Mutational analysis of a minibinder against a bacterial FMN-binding protein

The target was a bacterial FMN-binding protein.

Target sequence: MASARHLWVPIAAACAPAPAHATQYLTVEQASRLLFPDAETFVAAPIGAQRAWAAMRGGVALGHVLVDEVIGKHELITYAVGIRADGSIRGVEILDYRETRGGEVRDPRWRAQFVGKKNGDPLRLEDDIQNISGATLSCRHVTEGVKRLLALHASSTGKR

Starting binder sequence: QQEEEFSDDEQMALMEEFKRENREEIEREARRNPSPEALRRAFLRKFFPRFLEFLRRKRRERQ

A model of the two together, with the target as the first chain:
Amino acid sequence: MASARHLWVPIAAACAPAPAHATQYLTVEQASRLLFPDAETFVAAPIGAQRAWAAMRGGVALGHVLVDEVIGKHELITYAVGIRADGSIRGVEILDYRETRGGEVRDPRWRAQFVGKKNGDPLRLEDDIQNISGATLSCRHVTEGVKRLLALHASSTGKR
Amino acid sequence: QQEEEFSDDEQMALMEEFKRENREEIEREARRNPSPEALRRAFLRKFFPRFLEFLRRKRRERQ
């Protein structure tokens, strides 16, 4: 059983009633723990105005967590991208999704498509990222946001 | 016709139309916010609410 720092998802959420897609929230800390379960600490490491944290273990950065917003249908979508030290995506988490529709981007199976992507990959619907019919707007904007954050991280890492 | 919500594809196309209609104002904002990230955040704050109003107008025009 993982420590409290590494396991956030309640067992009830894993086995119990279907989640209410439109109202689920994660904090930055919760999303960070999901993205880097082996991290001991998260240290603020902003890239200009972009919120970011370095996921640290044993004095070494495992990667970074970047948190941003994209346009949803009627509200903004808040999401986080975990980027490993090698520049590949560790995962994508949805922190705030207040819409009643398009919640399919919260499906971990759809978001799993980003794992392993790197700066320079197409990151485009109907190319290397499959769309979800009926959720095209959310899928497109999250995909574009992930691509933007990956590029931002790559340019920052190249200067350090 | 009822005032139905636009499909996702329709709304994305209308965003491009909105950007074209407001091109000069968006370009002025870009001069105030020279970094692409600052412009994007300004867009979210200043233009997204206006885009939602634009959508409401377009729904009324659809009959």

All structures and binding outcomes were computed predictions, and none was tested by experiment.

1. The starting design served as the first reference. M12Q replaced a methionine in binder helix 1 that rested against target Leu137 and Arg140. The predicted interface was less stable, and the mutation was dropped. The variant could not be placed reliably, perhaps because a polar amide was a poor partner for leucine and the aliphatic stem of arginine.

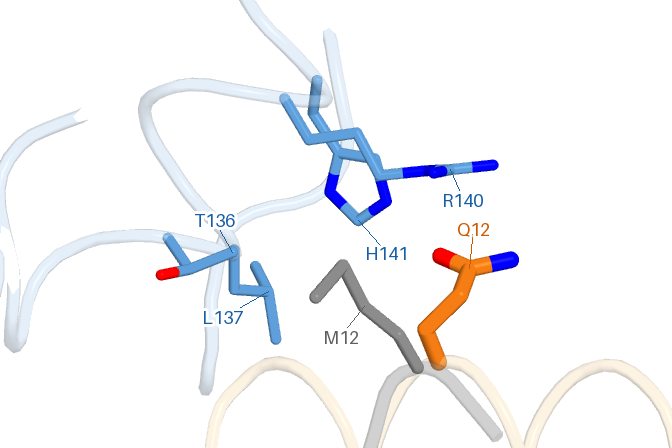
M12Q overlaid on the reference pose near target Leu137 and Arg140, with the old side chain gray, the new one orange and target residues blue. Only one of the repeated predictions is pictured each time, with dashes for its possible hydrogen bonds; the discussion ignores those that don't recur across predictions.

2. Q11I altered a helix 1 glutamine that touched target Lys73 and Leu137 and hydrogen-bonded to the Lys73 backbone. Applied to the reference, it was predicted to disfavor binding and was set aside. No dependable binding geometry emerged, possibly because the isoleucine side chain could not supply that hydrogen bond.

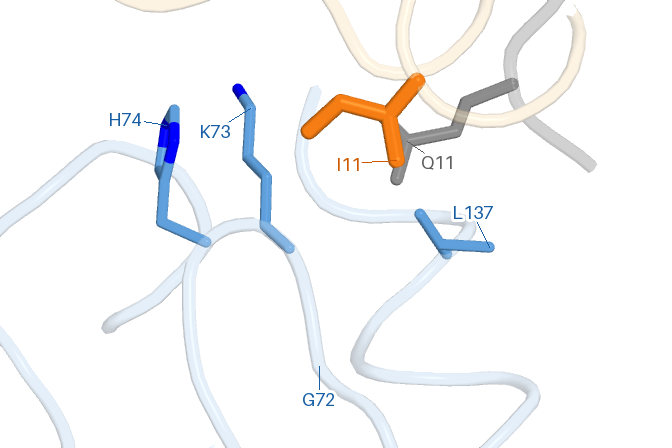
Q11I beside target Lys73, His74 and Leu137.

3. R40N and R59D were made together in helix 2. Binder Arg40 formed a salt bridge with target Asp68, hydrogen-bonded to the Glu69 backbone and lay against Arg148, whereas binder Arg59 had no persistent contact. The pair made for a better predicted binder, which became the reference. Asn40 kept the backbone bond and added a hydrogen bond to target Arg148, while Asp59 remained unengaged. Binder Pro36, Glu37 and Arg41 gained packing against target Arg148, Leu152 and Ala49, respectively, and binder Glu5 lost its hydrogen bond to target His74. Relief of repulsion between arginines was a plausible cause, although neither mutation was tested alone.

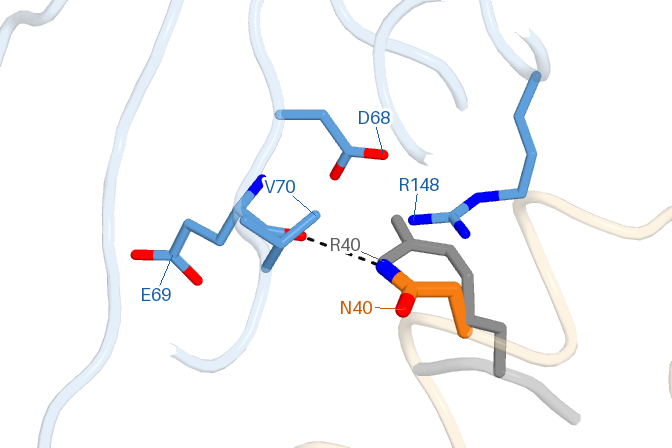
R40N with target Asp68, Glu69 and Arg148.

4. F48Y added a hydroxyl to a helix 2 ring seated against target Ile71, His74, Glu75 and Leu76. The predicted outcome was a loss of affinity, so Phe48 stayed. Tyrosine retained only the Ile71 contact, suggesting that the hydroxyl displaced the ring.

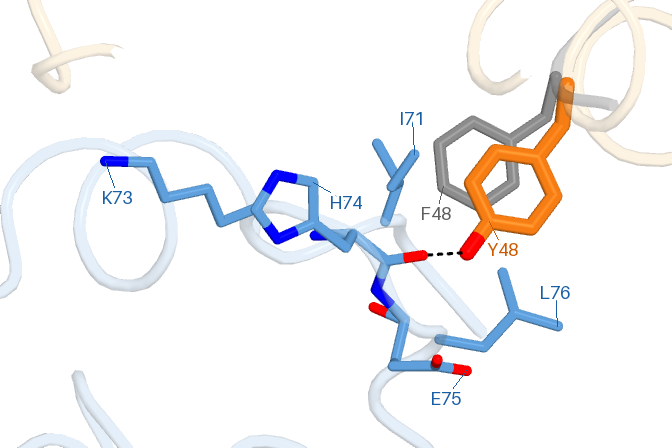
F48Y among target Ile71, His74, Glu75 and Leu76.

5. This step combined E5M and L44Y. Glu5, in the binder's N-terminal loop, formed salt bridges with target Lys73 and Arg101 and touched His74; Leu44, in helix 2, contacted target Glu69, Val70, Ile71 and Leu76. The pair amounted to a large downgrade in predicted binding and was rejected. No reliable complex was obtained. Lost charge pairing, crowding by the tyrosine, or both could have been responsible.

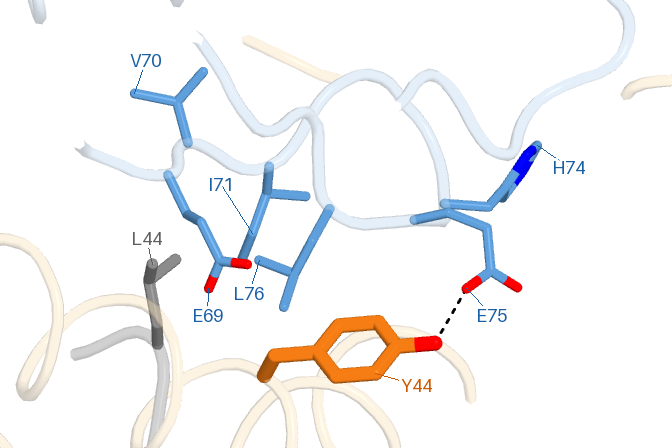
L44Y with target Glu69, Val70, Ile71 and Leu76.

6. E4P changed a binder loop residue that had no lasting contact with the target. With it in place, the binder roughly matched the reference in predicted binding, and it was not adopted. The Pro4 backbone hydrogen-bonded to target His74, which binder Glu3 now also touched. Such contacts near a probably flexible terminus seemed to add little.

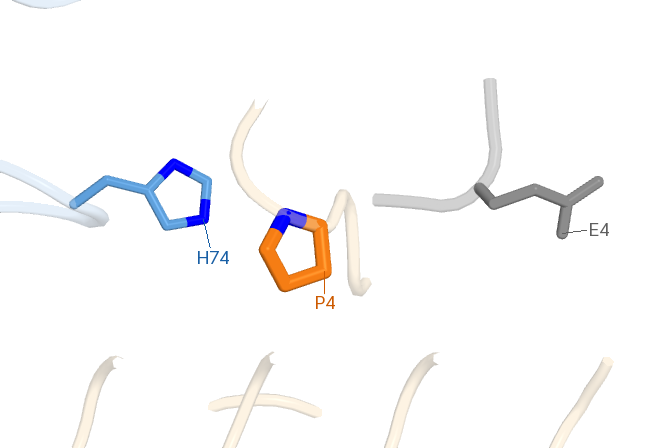
E4P near target His74, with the earlier binder overlaid on the new pose.

7. L44F enlarged the binder leucine lying against target Glu69, Val70, Ile71 and Leu76. The modelled interface was far less stable, and leucine was retained. The variant had no trustworthy pose. Since phenylalanine is also hydrophobic, its size or shape was the likely difficulty.

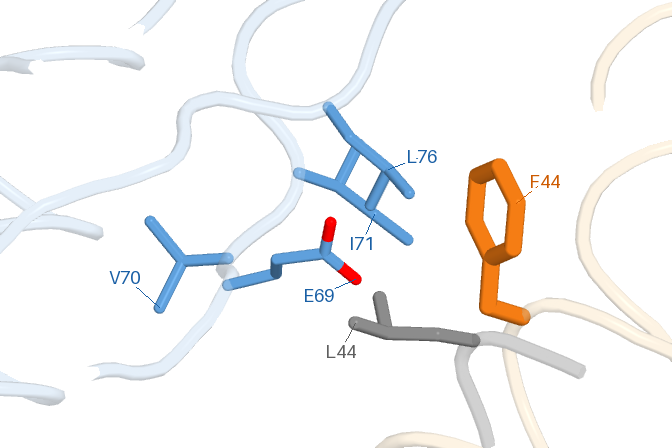
L44F with target Glu69, Val70, Ile71 and Leu76.

8. L55H replaced a helix 2 leucine that only grazed target His74. It was predicted to favor binding and entered the reference. His55 packed against His74, binder Glu5 against target Arg101, and binder Asp8 against target Gly134, with a hydrogen bond to that glycine's backbone. Asp8 gave up its salt bridge to target Lys73 and its bond to the Leu137 backbone, and binder Phe6 lost a backbone bond to Lys73. Closer contact between the histidines, together with this rearrangement, may have outweighed the losses.

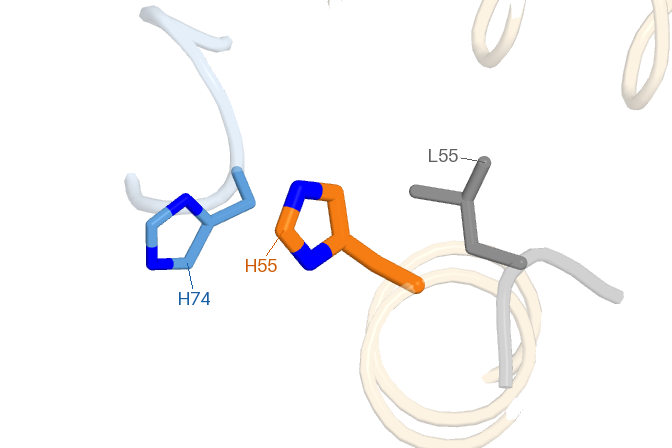
L55H beside target His74.

9. D8I removed a helix 1 aspartate that hydrogen-bonded to the backbone of target Gly134, Ala135 and Thr136 and to the Thr136 side chain. It made for a much worse predicted binder and was discarded. The model could not position the variant with confidence. A carboxylate suits the exposed amide groups where a target loop enters a helix, and isoleucine presumably left them unpaired.

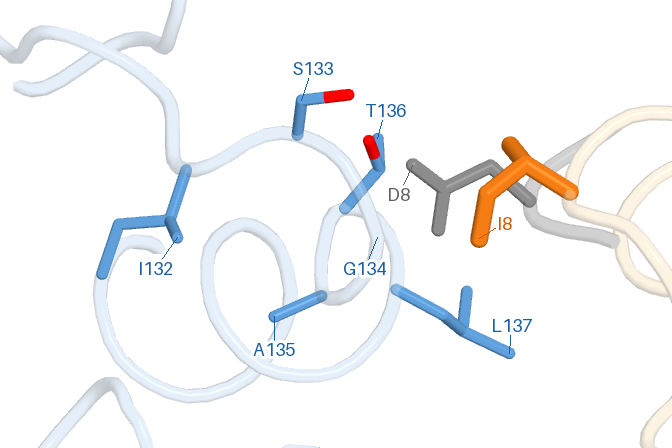
D8I overlaid on the reference pose at target Gly134, Ala135 and Thr136.

10. N40S was paired with the reversion H55L. Binder Asn40 linked the backbone of target Glu69 to Arg148, and binder His55 touched target His74. A large loss of affinity was predicted, and neither mutation was kept. The binding mode was unresolved. Serine may have been too short to reach both partners, but its effect was not separated from that of the reversion.

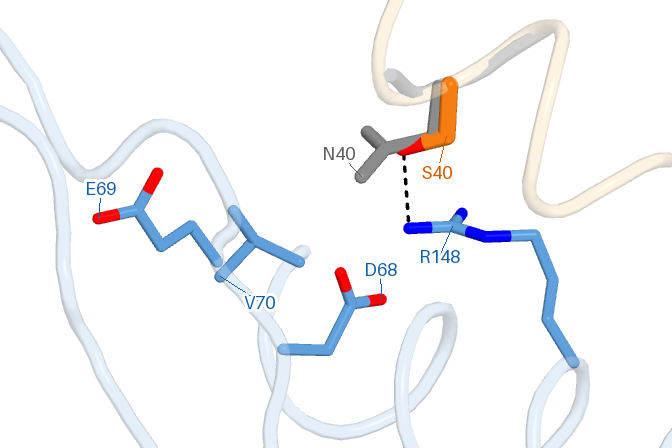
N40S with target Asp68, Glu69 and Arg148.

11. E37D shortened a helix 2 glutamate that leaned on target Leu152. It proved essentially neutral for predicted binding, leaving the reference unchanged. Asp37 preserved both the contact and the charge, so the length of the acid appeared unimportant.

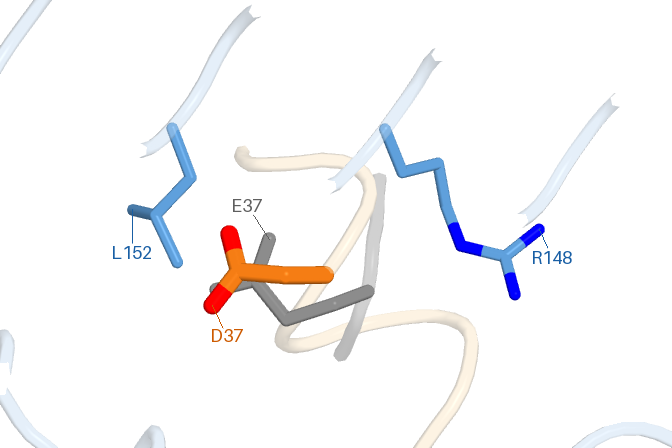
E37D near target Arg148 and Leu152.

12. D8Y put an aromatic ring in place of the binder aspartate bonded to target Gly134, Ala135 and Thr136. The variant fell far short of the reference in predicted binding and was dropped. No convincing pose was found; tyrosine was probably too bulky and could not reproduce the carboxylate's hydrogen bonds.

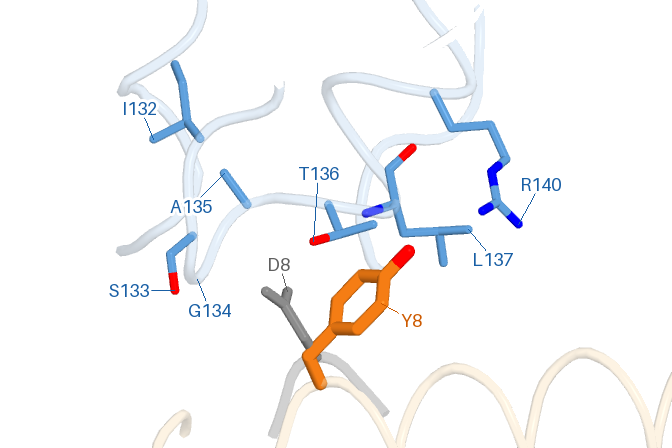
D8Y overlaid on the reference pose at target Gly134, Ala135 and Thr136.

13. D8E and F48I were introduced together. Binder Asp8 held the target segment from Gly134 to Thr136, while binder Phe48 contacted target Ile71, Glu75 and Leu76. The computed interface was much less stable, and the reference stood. Glu8 kept the bonds to Gly134 and Thr136 but not Ala135, and Ile48 no longer reached Glu75. Binder Phe43 and Leu44 lost contact with target Ile71, although Leu44 gained Val70. Either the longer acid or the smaller hydrophobic group could have disturbed the fit.

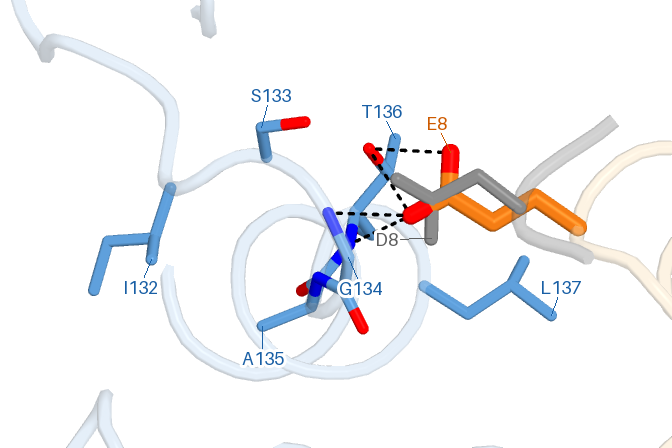
D8E at target Gly134, Ala135 and Thr136.

14. N40Y replaced the binder asparagine bridging target Glu69 and Arg148. It was predicted to disfavor binding strongly and was not retained. Its contacts could not be assigned reliably, but the ring was probably too large for a site suited to a compact hydrogen-bond donor and acceptor.

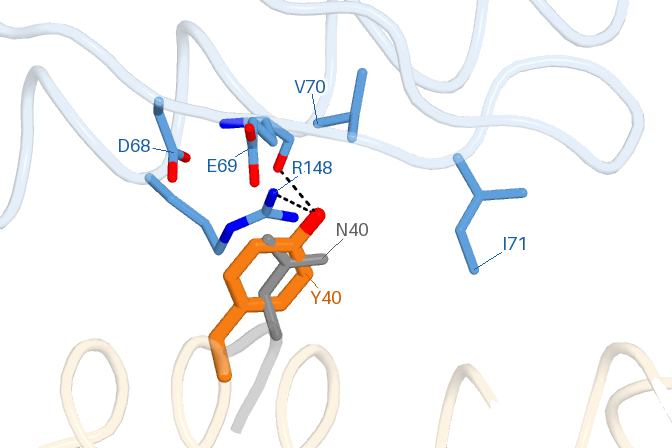
N40Y with target Glu69, Val70 and Arg148.

15. P36Q changed a proline near the start of binder helix 2 that rested on target Arg148. It made for a far worse binder in the prediction, so proline stayed. No bound arrangement was well supported. Glutamine may have sacrificed both the ring's packing and its restraint on the backbone.

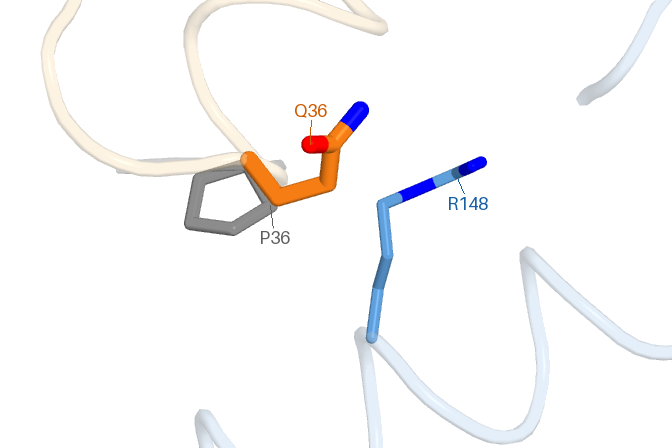
P36Q overlaid on the reference pose beside target Arg148.

16. E5D shortened the binder loop glutamate paired with target Arg101. Predicted affinity was essentially unchanged, and Glu5 was kept. Aspartate maintained the packing and the salt bridge, suggesting that the loop could accommodate either acid.

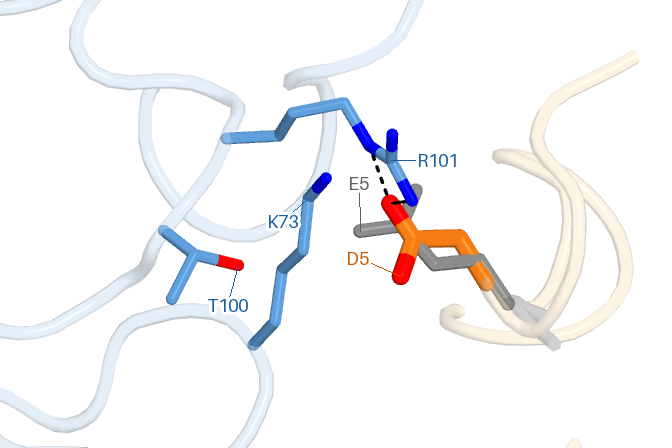
E5D near target Lys73, Thr100 and Arg101.

17. E37V substituted valine for the binder glutamate touching target Leu152. It represented an upgrade to predicted binding and joined the reference. Val37 contacted target Arg148 as well as Leu152, and binder Leu44 picked up target Val70. A nonpolar group probably complemented the leucine and the arginine's stem better than either acid had.

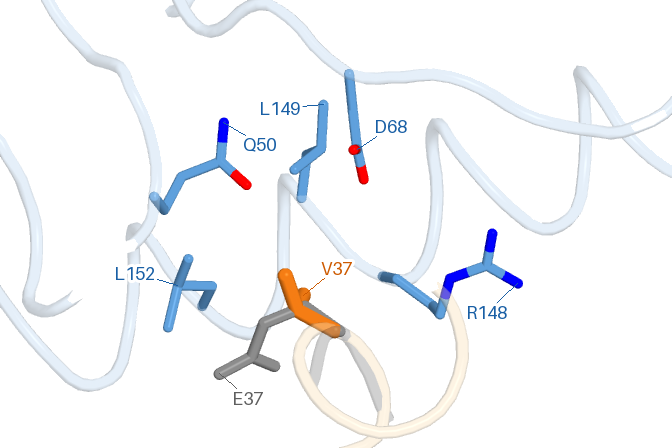
E37V among target Arg148, Leu149 and Leu152.

18. L44Q placed a polar side chain where the binder leucine met target Glu69, Val70, Ile71 and Leu76. With it, the binder greatly underperformed the reference in predicted binding, and it was rejected. Gln44 hydrogen-bonded to the Glu69 backbone but lost Val70. Binder Arg41 gained a salt bridge to target Asp68, while binder Met15 and Phe51 parted from target Ile71 and His74, respectively. The new polar bonds apparently did not compensate for weaker hydrophobic packing.

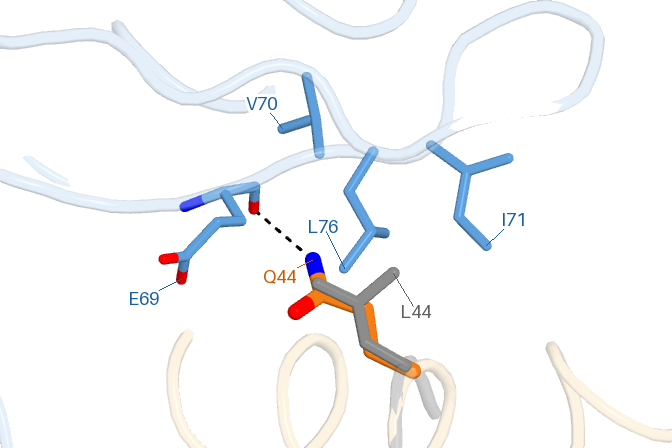
L44Q with target Glu69, Val70, Ile71 and Leu76.

19. D8A and N40H altered the binder aspartate bonded to target Gly134, Ala135 and Thr136 and the binder asparagine bonded to target Glu69 and Arg148. The predicted interface was far less stable, and both were discarded. The variant could not be placed with confidence. Alanine lacked a hydrogen-bonding side chain and histidine may have fitted poorly, but their separate contributions were unknown.

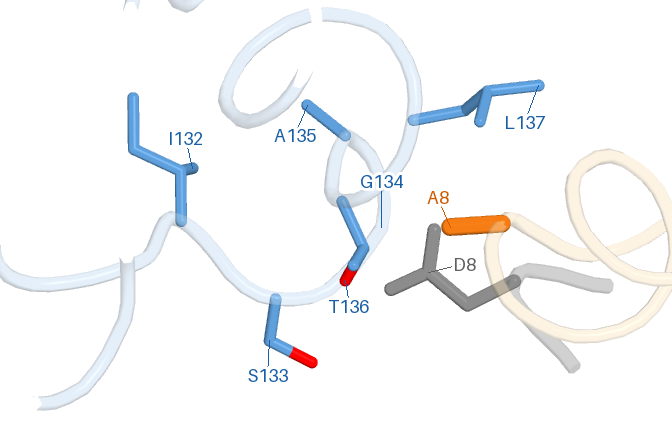
D8A overlaid on the reference pose at target Gly134, Ala135 and Thr136.

The best design overall came from step 17 and carried E37V, R40N, L55H and R59D. Its interface was modelled with confidence, and it was predicted to bind far better than the starting design.

Final binder sequence: QQEEEFSDDEQMALMEEFKRENREEIEREARRNPSPVALNRAFLRKFFPRFLEFHRRKDRERQ

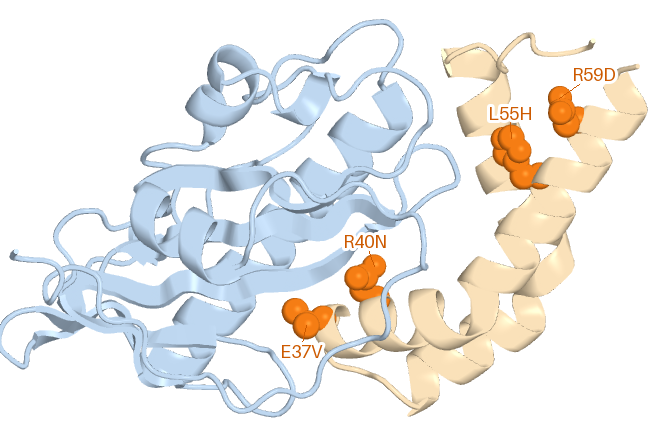
The final complex, with the target pale blue, the binder pale orange and side chains that differ from the start shown as orange spheres.

The predictions favored a hydrophobic center flanked by two polar anchors. At the center, binder Met15, Phe43, Leu44, Phe48 and Phe51 gathered around target Ile71, with leucine preferred at position 44 and phenylalanine at 48. One anchor was binder Asp8, a short acid facing the target backbone from Gly134 to Thr136. The other was binder Asn40, a neutral amide between target Glu69 and Arg148.

Around these, the predictions favored binder Gln11 against target Lys73, Met12 against target Leu137, Pro36 and a nonpolar Val37 against target Arg148, and His55 against target His74. Either acid served at binder position 5, opposite target Arg101. The predictions argued against aromatic or polar replacements for Leu44, a hydroxyl on Phe48, glutamine at positions 12 and 36, and bulky or nonpolar groups at the anchors.